# Redesigning a minibinder against a DUF2283 protein

This site on a DUF2283 domain-containing protein from Actinomycetes posed a mixed chemical problem. Its strands carried carboxylates beside hydrophobic side chains, while its loops presented a tryptophan, a methionine, more acids and a glycine-rich stretch of backbone. An 89-residue minibinder had to meet all of this with two helices.

Target sequence: MKDALEPLRVTYDAEANAAYIYFVPEIEAGGIARTVPLGGGEHPWMVNTDVGADGQILGPEVLDAHCLLPAALIGT

Starting binder: MSFMEKSEELIADIRTAGRNSGDKEADRLSAKLHLGFVEHAVPVYELGKNATEKEIKAAEEAFDALKKELPQFKDQVKDVEKEFYKKVN

Here is the predicted structure of the unmutated complex.
């Protein structure tokens, strides 16, 4: 098992109460082929995963992040 | 398609468009409208005929905000709204 060499970039937009966890350094405008909402469970569609044209998973968006993510992750 | 299936497709399309826009303010707006829809319309749909008038009004405001602020999705939102009323009315 190999840990990542550096932590992932996490952004938090307090105005939208949305966080993003980047699996890639940057996502270009137009770089998302589709967004796959996480359905089912208690909080459907609060986690929305972006997928690039080559099938690469770019990262998830987490809505209602203040409630759904640890405070330490989003800097609160 | 059911309400849930249409809603998932709508949400996927809204979030893809917002994030692909390269416009941070547009992306933020679409995320806020998405959250409002999930918080106010989806739970009311699940209540069905048990939903109160206040709850139905909050859901209607979420639908209206989507149609007003994201006019490119207006027809798709109307399709979801039709399915909403099939259960709630």
């Amino acid at each position: 098992m190999k840990d990542a060499l550096e932590p992932l970039r996490v952004t938090y937009d307090a105005e939208a109460n949305a966080a993003y966890i980047y699996f890639v350094p940057e996502i270009e405008a137009g770089g998302i082929a589709r967004t796959v909402p996480l359905g089912g469970g208690e909080h459907p569609w609060m986690v929305n995963t972006d997928v690039g044209a080559d099938g690469q998973i770019l990262g998830p968006e987490v809505l209602d992040a203040h409630c759904l993510l640890p405070a330490a992750l989003i800097g609160t | 398609m059911s309400f849930m299936e249409k809603s998932e497709e709508l949400i996927a399309d809204i979030r893809t468009a917002g994030r692909n826009s390269g416009d941070k303010e547009a992306d933020r707006l679409s995320a806020k409208l998405h959250l409002g829809f999930v918080e106010h319309a989806v739970p009311v749909y699940e209540l069905g005929k048990n939903a109160t008038e206040k709850e139905i009004k909050a859901a209607e405001e979420a639908f209206d905000a989507l149609k007003k602020e994201l006019p490119q999705f207006k027809d798709q939102v109307k399709d979801v709204e039709k399915e909403f009323y099939k259960k709630v009315n």

All structures and effects described here were computed from predictions of the interface, and none was measured.

## Round 1: E8D

Per the model, binding after E8D moved downward from the starting design. In helix 1, E8 had rested against target P37 and W45 and hydrogen-bonded to W45. Aspartate kept the hydrogen bond but lost the packing, suggesting that glutamate's extra methylene mattered.

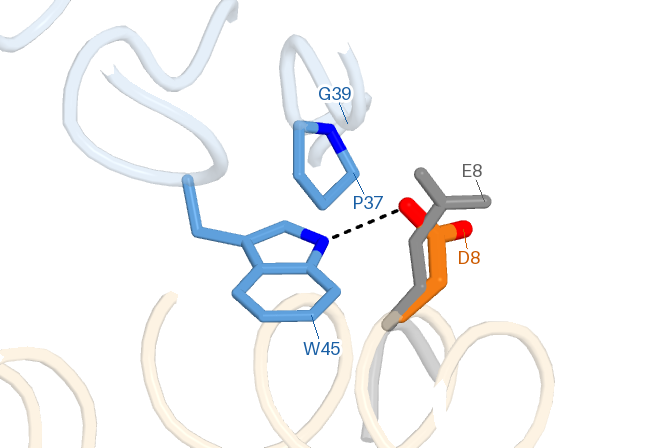
E8D is shown with the old side chain in gray, the new one in orange, and target P37, G39 and W45 in blue. The close-ups each come from a single predicted structure, whose polar contacts are dashed; a bond that most other predictions lack is treated as absent in the text.

## Round 2: E8Y, I11D, R15Q, R19Y

The binder with E8Y, I11D, R15Q and R19Y was predicted to fall far short of the starting design. It could not be placed reliably, so its contacts were unknown. Previously, R15 had paired with target E61, R19 with target D50, and E8 and I11 had lain against target W45. Removing positive charges and putting an acid beside the tryptophan were plausible, inseparable causes.

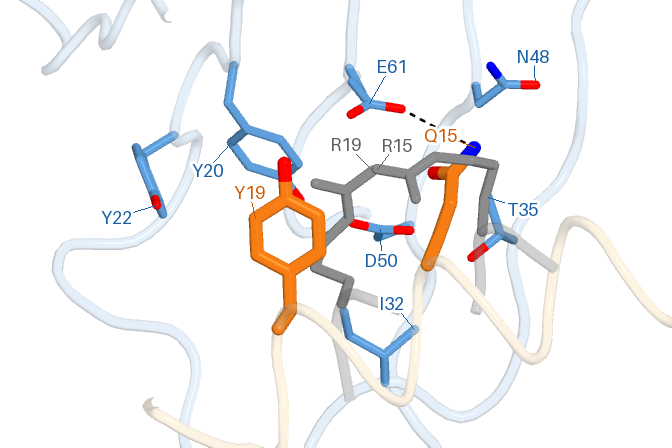
R19Y and R15Q are shown with target Y20, I32, D50 and E61.

## Round 3: N20Y, L35Y

In this model, N20Y with L35Y appeared to leave the binder worse at binding. N20 had hydrogen-bonded to the backbone of target G30, G31 and I32, whereas tyrosine merely leaned on G30. In helix 2, Y35 kept leucine's contacts with target M46 and L63 and added D64. Losing an amide suited to exposed backbone seemed the likelier cost, though neither substitution was isolated.

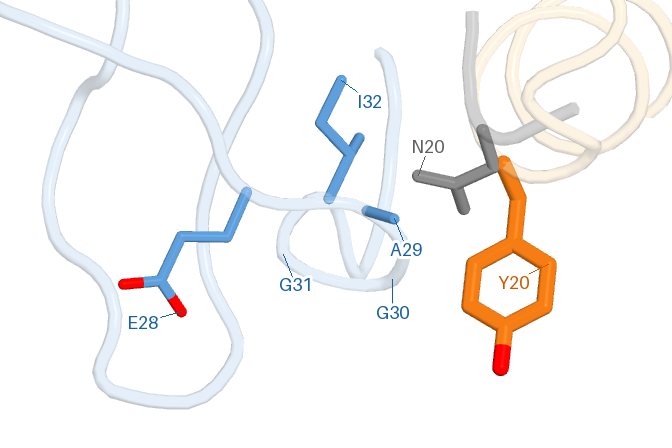
N20Y is shown with target G30, G31 and I32.

## Round 4: S7E, R15K, L35Y, E39D

In the variant carrying S7E, R15K, L35Y and E39D, predicted recognition of the target was poorer. E7 still touched target W45, and K15 kept the salt bridge to target E61 while meeting T35 and N48. Y35 again reached target D64, and shortening binder E39 withdrew a like charge from that same acid. These apparently harmless changes did not explain the decline.

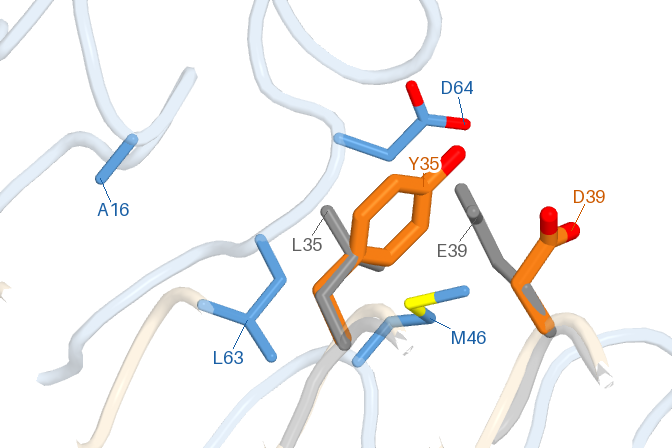
L35Y and E39D are shown with target M46, L63 and D64.

## Round 5: A12L, R19V, K32F, F37M

Introducing A12L, R19V, K32F and F37M gave much looser predicted binding. No dependable pose emerged. Valine could not reproduce R19's salt bridge to target D50, and leucine may have crowded target P37, where alanine had fitted. Effects from binder position 32, beside target A16, or the peripheral position 37 could not be excluded.

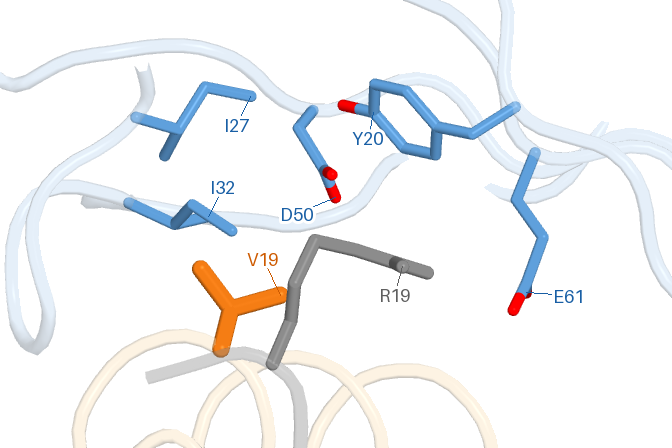
R19V is shown with target Y20, I32 and D50, with the variant laid onto the earlier design's pose.

## Round 6: R28K, F37M

Modelled binding after R28K and F37M dropped below that of the starting design. R28, in helix 2, had formed salt bridges with target D13 and E15, but lysine only grazed D13. F37 had hardly reached target W45, and methionine made no lasting contact. The loss probably arose at position 28, where arginine's broad guanidinium could span neighbouring acids.

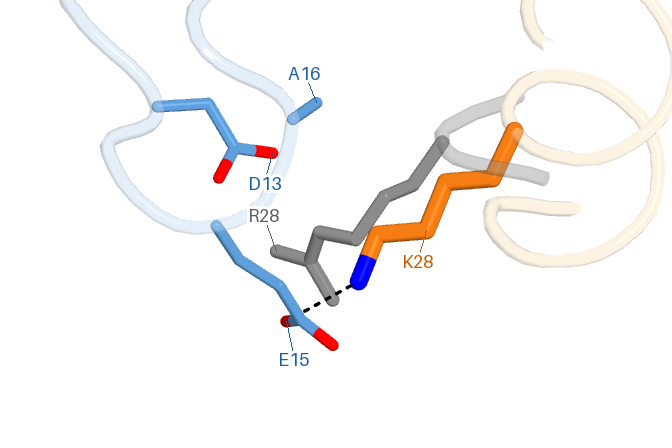
R28K is shown with target D13, E15 and A16.

## Round 7: T16Y, R19H

The binder with T16Y and R19H was predicted to outbind the starting design. Y16 exchanged threonine's hydrogen bonds to target T35 for packing along target I32, A33 and R34. H19 replaced arginine's salt bridge to target D50 with hydrogen bonds and packing against D50 and E61. Either exchange could have helped, and the pair was carried forward as the best design so far.

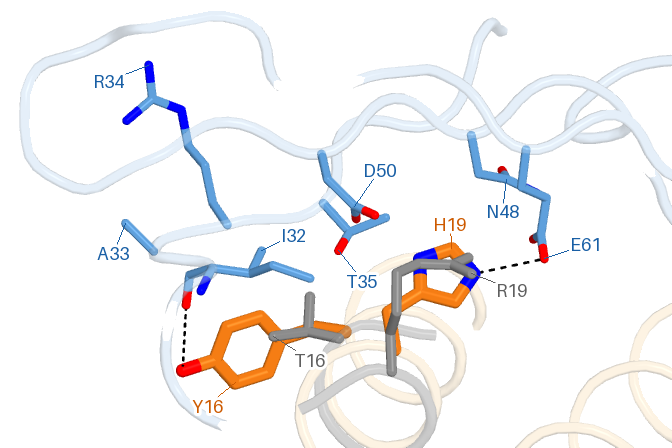
R19H and T16Y are shown with target I32, R34, T35, D50 and E61.

## Round 8: H19R

In the model, H19R alone left the binder worse at binding than the best design so far. Arginine recovered its salt bridge to target D50 and touched Y20, but gave up histidine's contacts with E61. The compact imidazole apparently suited these acids better in this background, and H19 stayed.

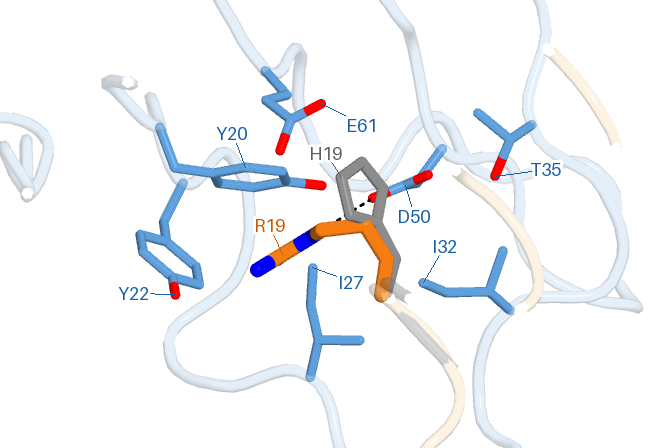
H19R is shown with target Y20, D50 and E61.

## Round 9: H19R, K24E, H34R, V38L

With H19R, K24E, H34R and V38L together, computed recognition of the target was better. Binder R34 traded histidine's contacts with target W45 for a salt bridge to E61. L38 reached target W45 as well as M46, where valine had met only M46. R19 lay on target I32, binder R15 gained a salt bridge to target D50, and position 24 went from grazing target D13 to no stable contact.

Since H19R alone had hurt, added charge pairing at 34 and fuller packing at 38 were plausible sources of the gain. All four substitutions joined Y16 in the best design so far.

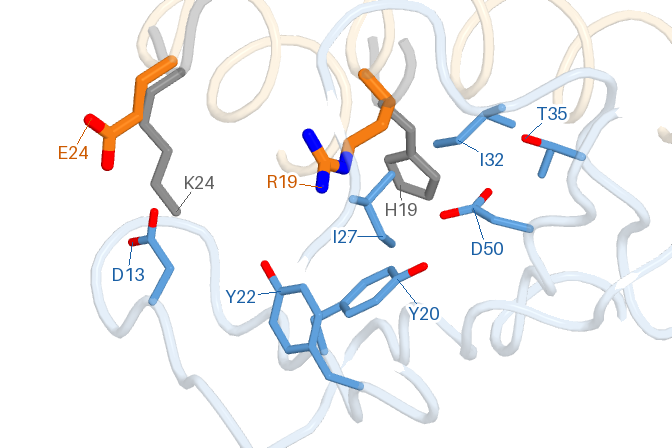
H19R and K24E are shown with target D13, Y20, I32 and D50.

## Round 10: R34V

Introducing R34V loosened predicted binding relative to the best design so far. Valine lost the salt bridge to target E61 and scarcely reached L63, against which arginine had packed. This single substitution suggested that binder position 34 benefited from length and positive charge.

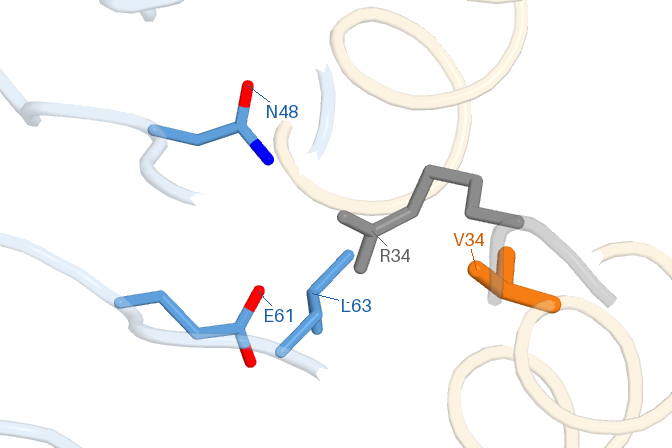
Binder R34V is shown with target N48, E61 and L63.

## Round 11: A12K, R15E, R34L, L38V

Per the model, binding after A12K, R15E, R34L and L38V moved sharply downward. E15 placed a negative charge beside target D50 and E61, where arginine had made salt bridges, and L34 also lost its pairing with target E61. K12 touched target T35 and P37, while V38 still met target W45 and M46. Turning attraction into repulsion at the acidic patch was the likeliest cause.

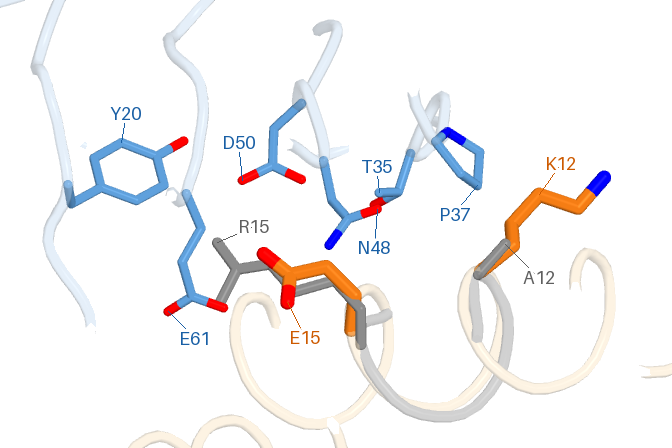
R15E and A12K are shown with target T35, P37, D50 and E61.

## Round 12: R19K, R28G, K32Y, R34L

The binder with R19K, R28G, K32Y and R34L was predicted to underperform the best design so far by a wide margin. Its placement was too uncertain to assign contacts. Besides altering the residue on target I32, the set removed the side chains that had paired with target D13, E15 and E61, probably a costly loss of charge. Glycine may also have destabilized helix 2.

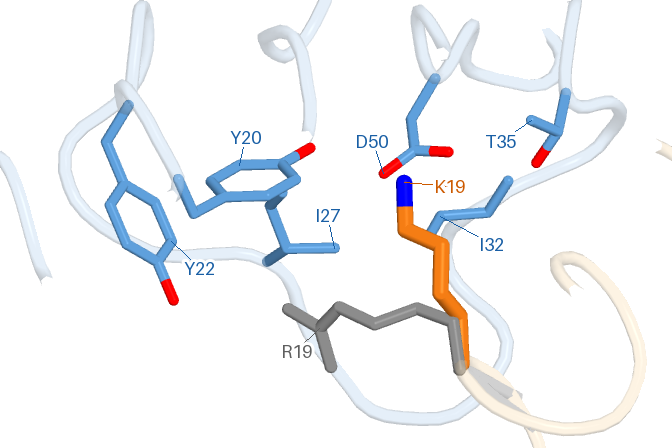
R19K is shown with target I27, I32 and D50, with the variant superposed on the earlier design's pose.

## Round 13: L38M

In this model, L38M appeared to leave the binder far worse at binding. Methionine retained leucine's contacts with target W45 and M46 and added L63, while binder I11 lost touch with target P37. The contacts did not account for so large a drop. Leucine's branched, less flexible shape may simply have fitted better.

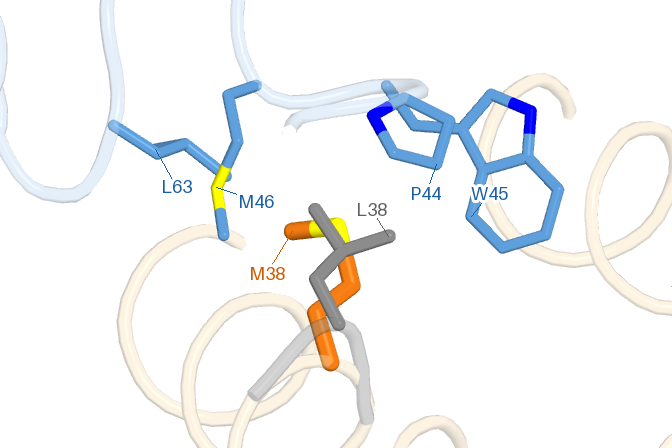
L38M is shown with target W45, M46 and L63.

## Round 14: L35V

In the L35V variant, modelled recognition was poorer than in the best design so far. Leucine had lain against target M46 and D64, whereas valine met only L63. Shorter reach or valine's lower helix propensity could have been responsible. The larger tyrosine had also appeared in losing variants, though never alone.

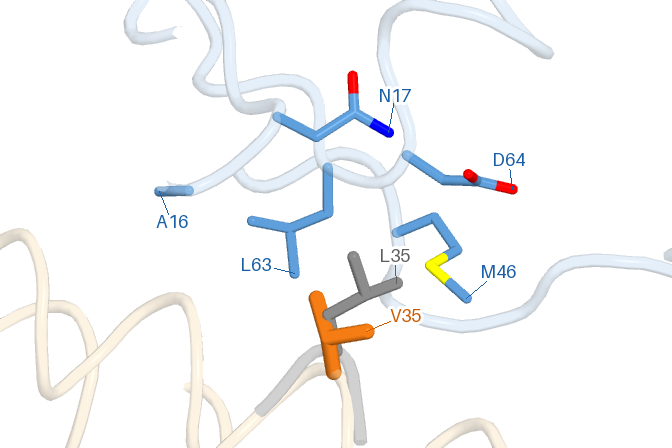
L35V is shown with target M46, L63 and D64.

## Round 15: Y16T

Introducing Y16T gave tighter predicted binding. Threonine gave up packing against target A33 and R34, kept I32, and restored hydrogen bonds to the side chain and backbone of T35. Binder N20 also regained hydrogen bonds to the backbone of target G30 and G31. A small hydroxyl residue apparently let helix 1 settle against the strand and loop, hinting that the gain in round 7 had owed more to histidine. This became the best design so far.

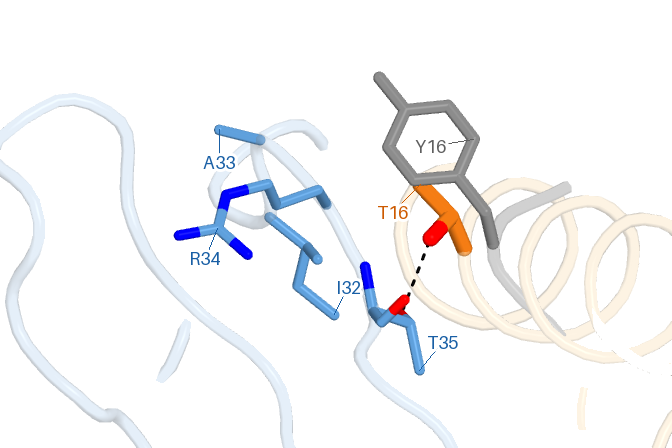
Y16T is shown with target I32, A33, R34 and T35.

## Round 16: I11Y, R28W

Computed binding after I11Y and R28W fell steeply. Y11 kept isoleucine's contacts with target P37 and W45 and added hydrogen bonds to N48 and the W45 backbone. W28 touched target D13 and A16 but lost the salt bridges to D13 and E15. That loss echoed round 6 and was a reasonable explanation, although extra bulk at position 11 may have contributed.

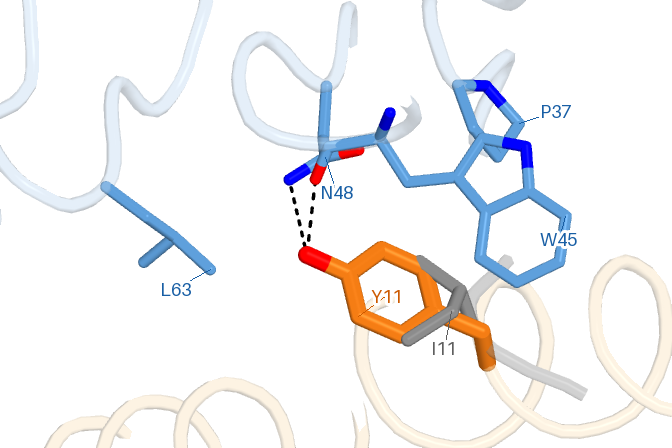
I11Y is shown with target P37, W45 and N48.

## The resulting design

The best design overall came from round 15 and was predicted to bind far better than the start, with a confidently modelled interface. It carried K24E, H34R and V38L, while positions 16 and 19 had returned to their original residues.

Final binder: MSFMEKSEELIADIRTAGRNSGDEEADRLSAKLRLGFLEHAVPVYELGKNATEKEIKAAEEAFDALKKELPQFKDQVKDVEKEFYKKVN

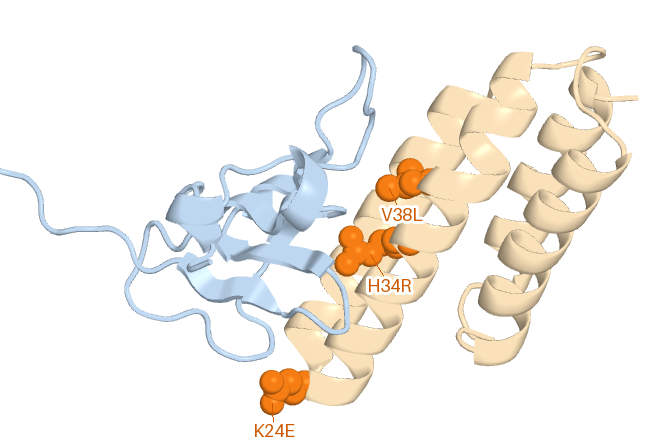
The final complex is shown with the target in pale blue, the binder in pale orange, and side chains that differ from the start as orange spheres.

## What this target wants from a binder

The predictions favored arginines facing the target's acids: binder R15 at target D50 and E61, binder R34 at target E61, and binder R28 at target D13 and E15. Around target P37, W45 and M46, they favored the binder's aliphatic I11, L35 and L38, along with the full length of E8. Small polar side chains suited the exposed backbone, with binder T16 at target T35 and binder N20 at target G30 to I32. Binder position 19 accommodated histidine or arginine, depending on its neighbours.

The predictions disfavored variants that removed or reversed those positive charges, and even lysine replacements appeared only in losing combinations. They also argued against shortening binder positions 8, 34 or 35, and against methionine at 38, where a seemingly conservative substitution added contact yet greatly weakened predicted binding.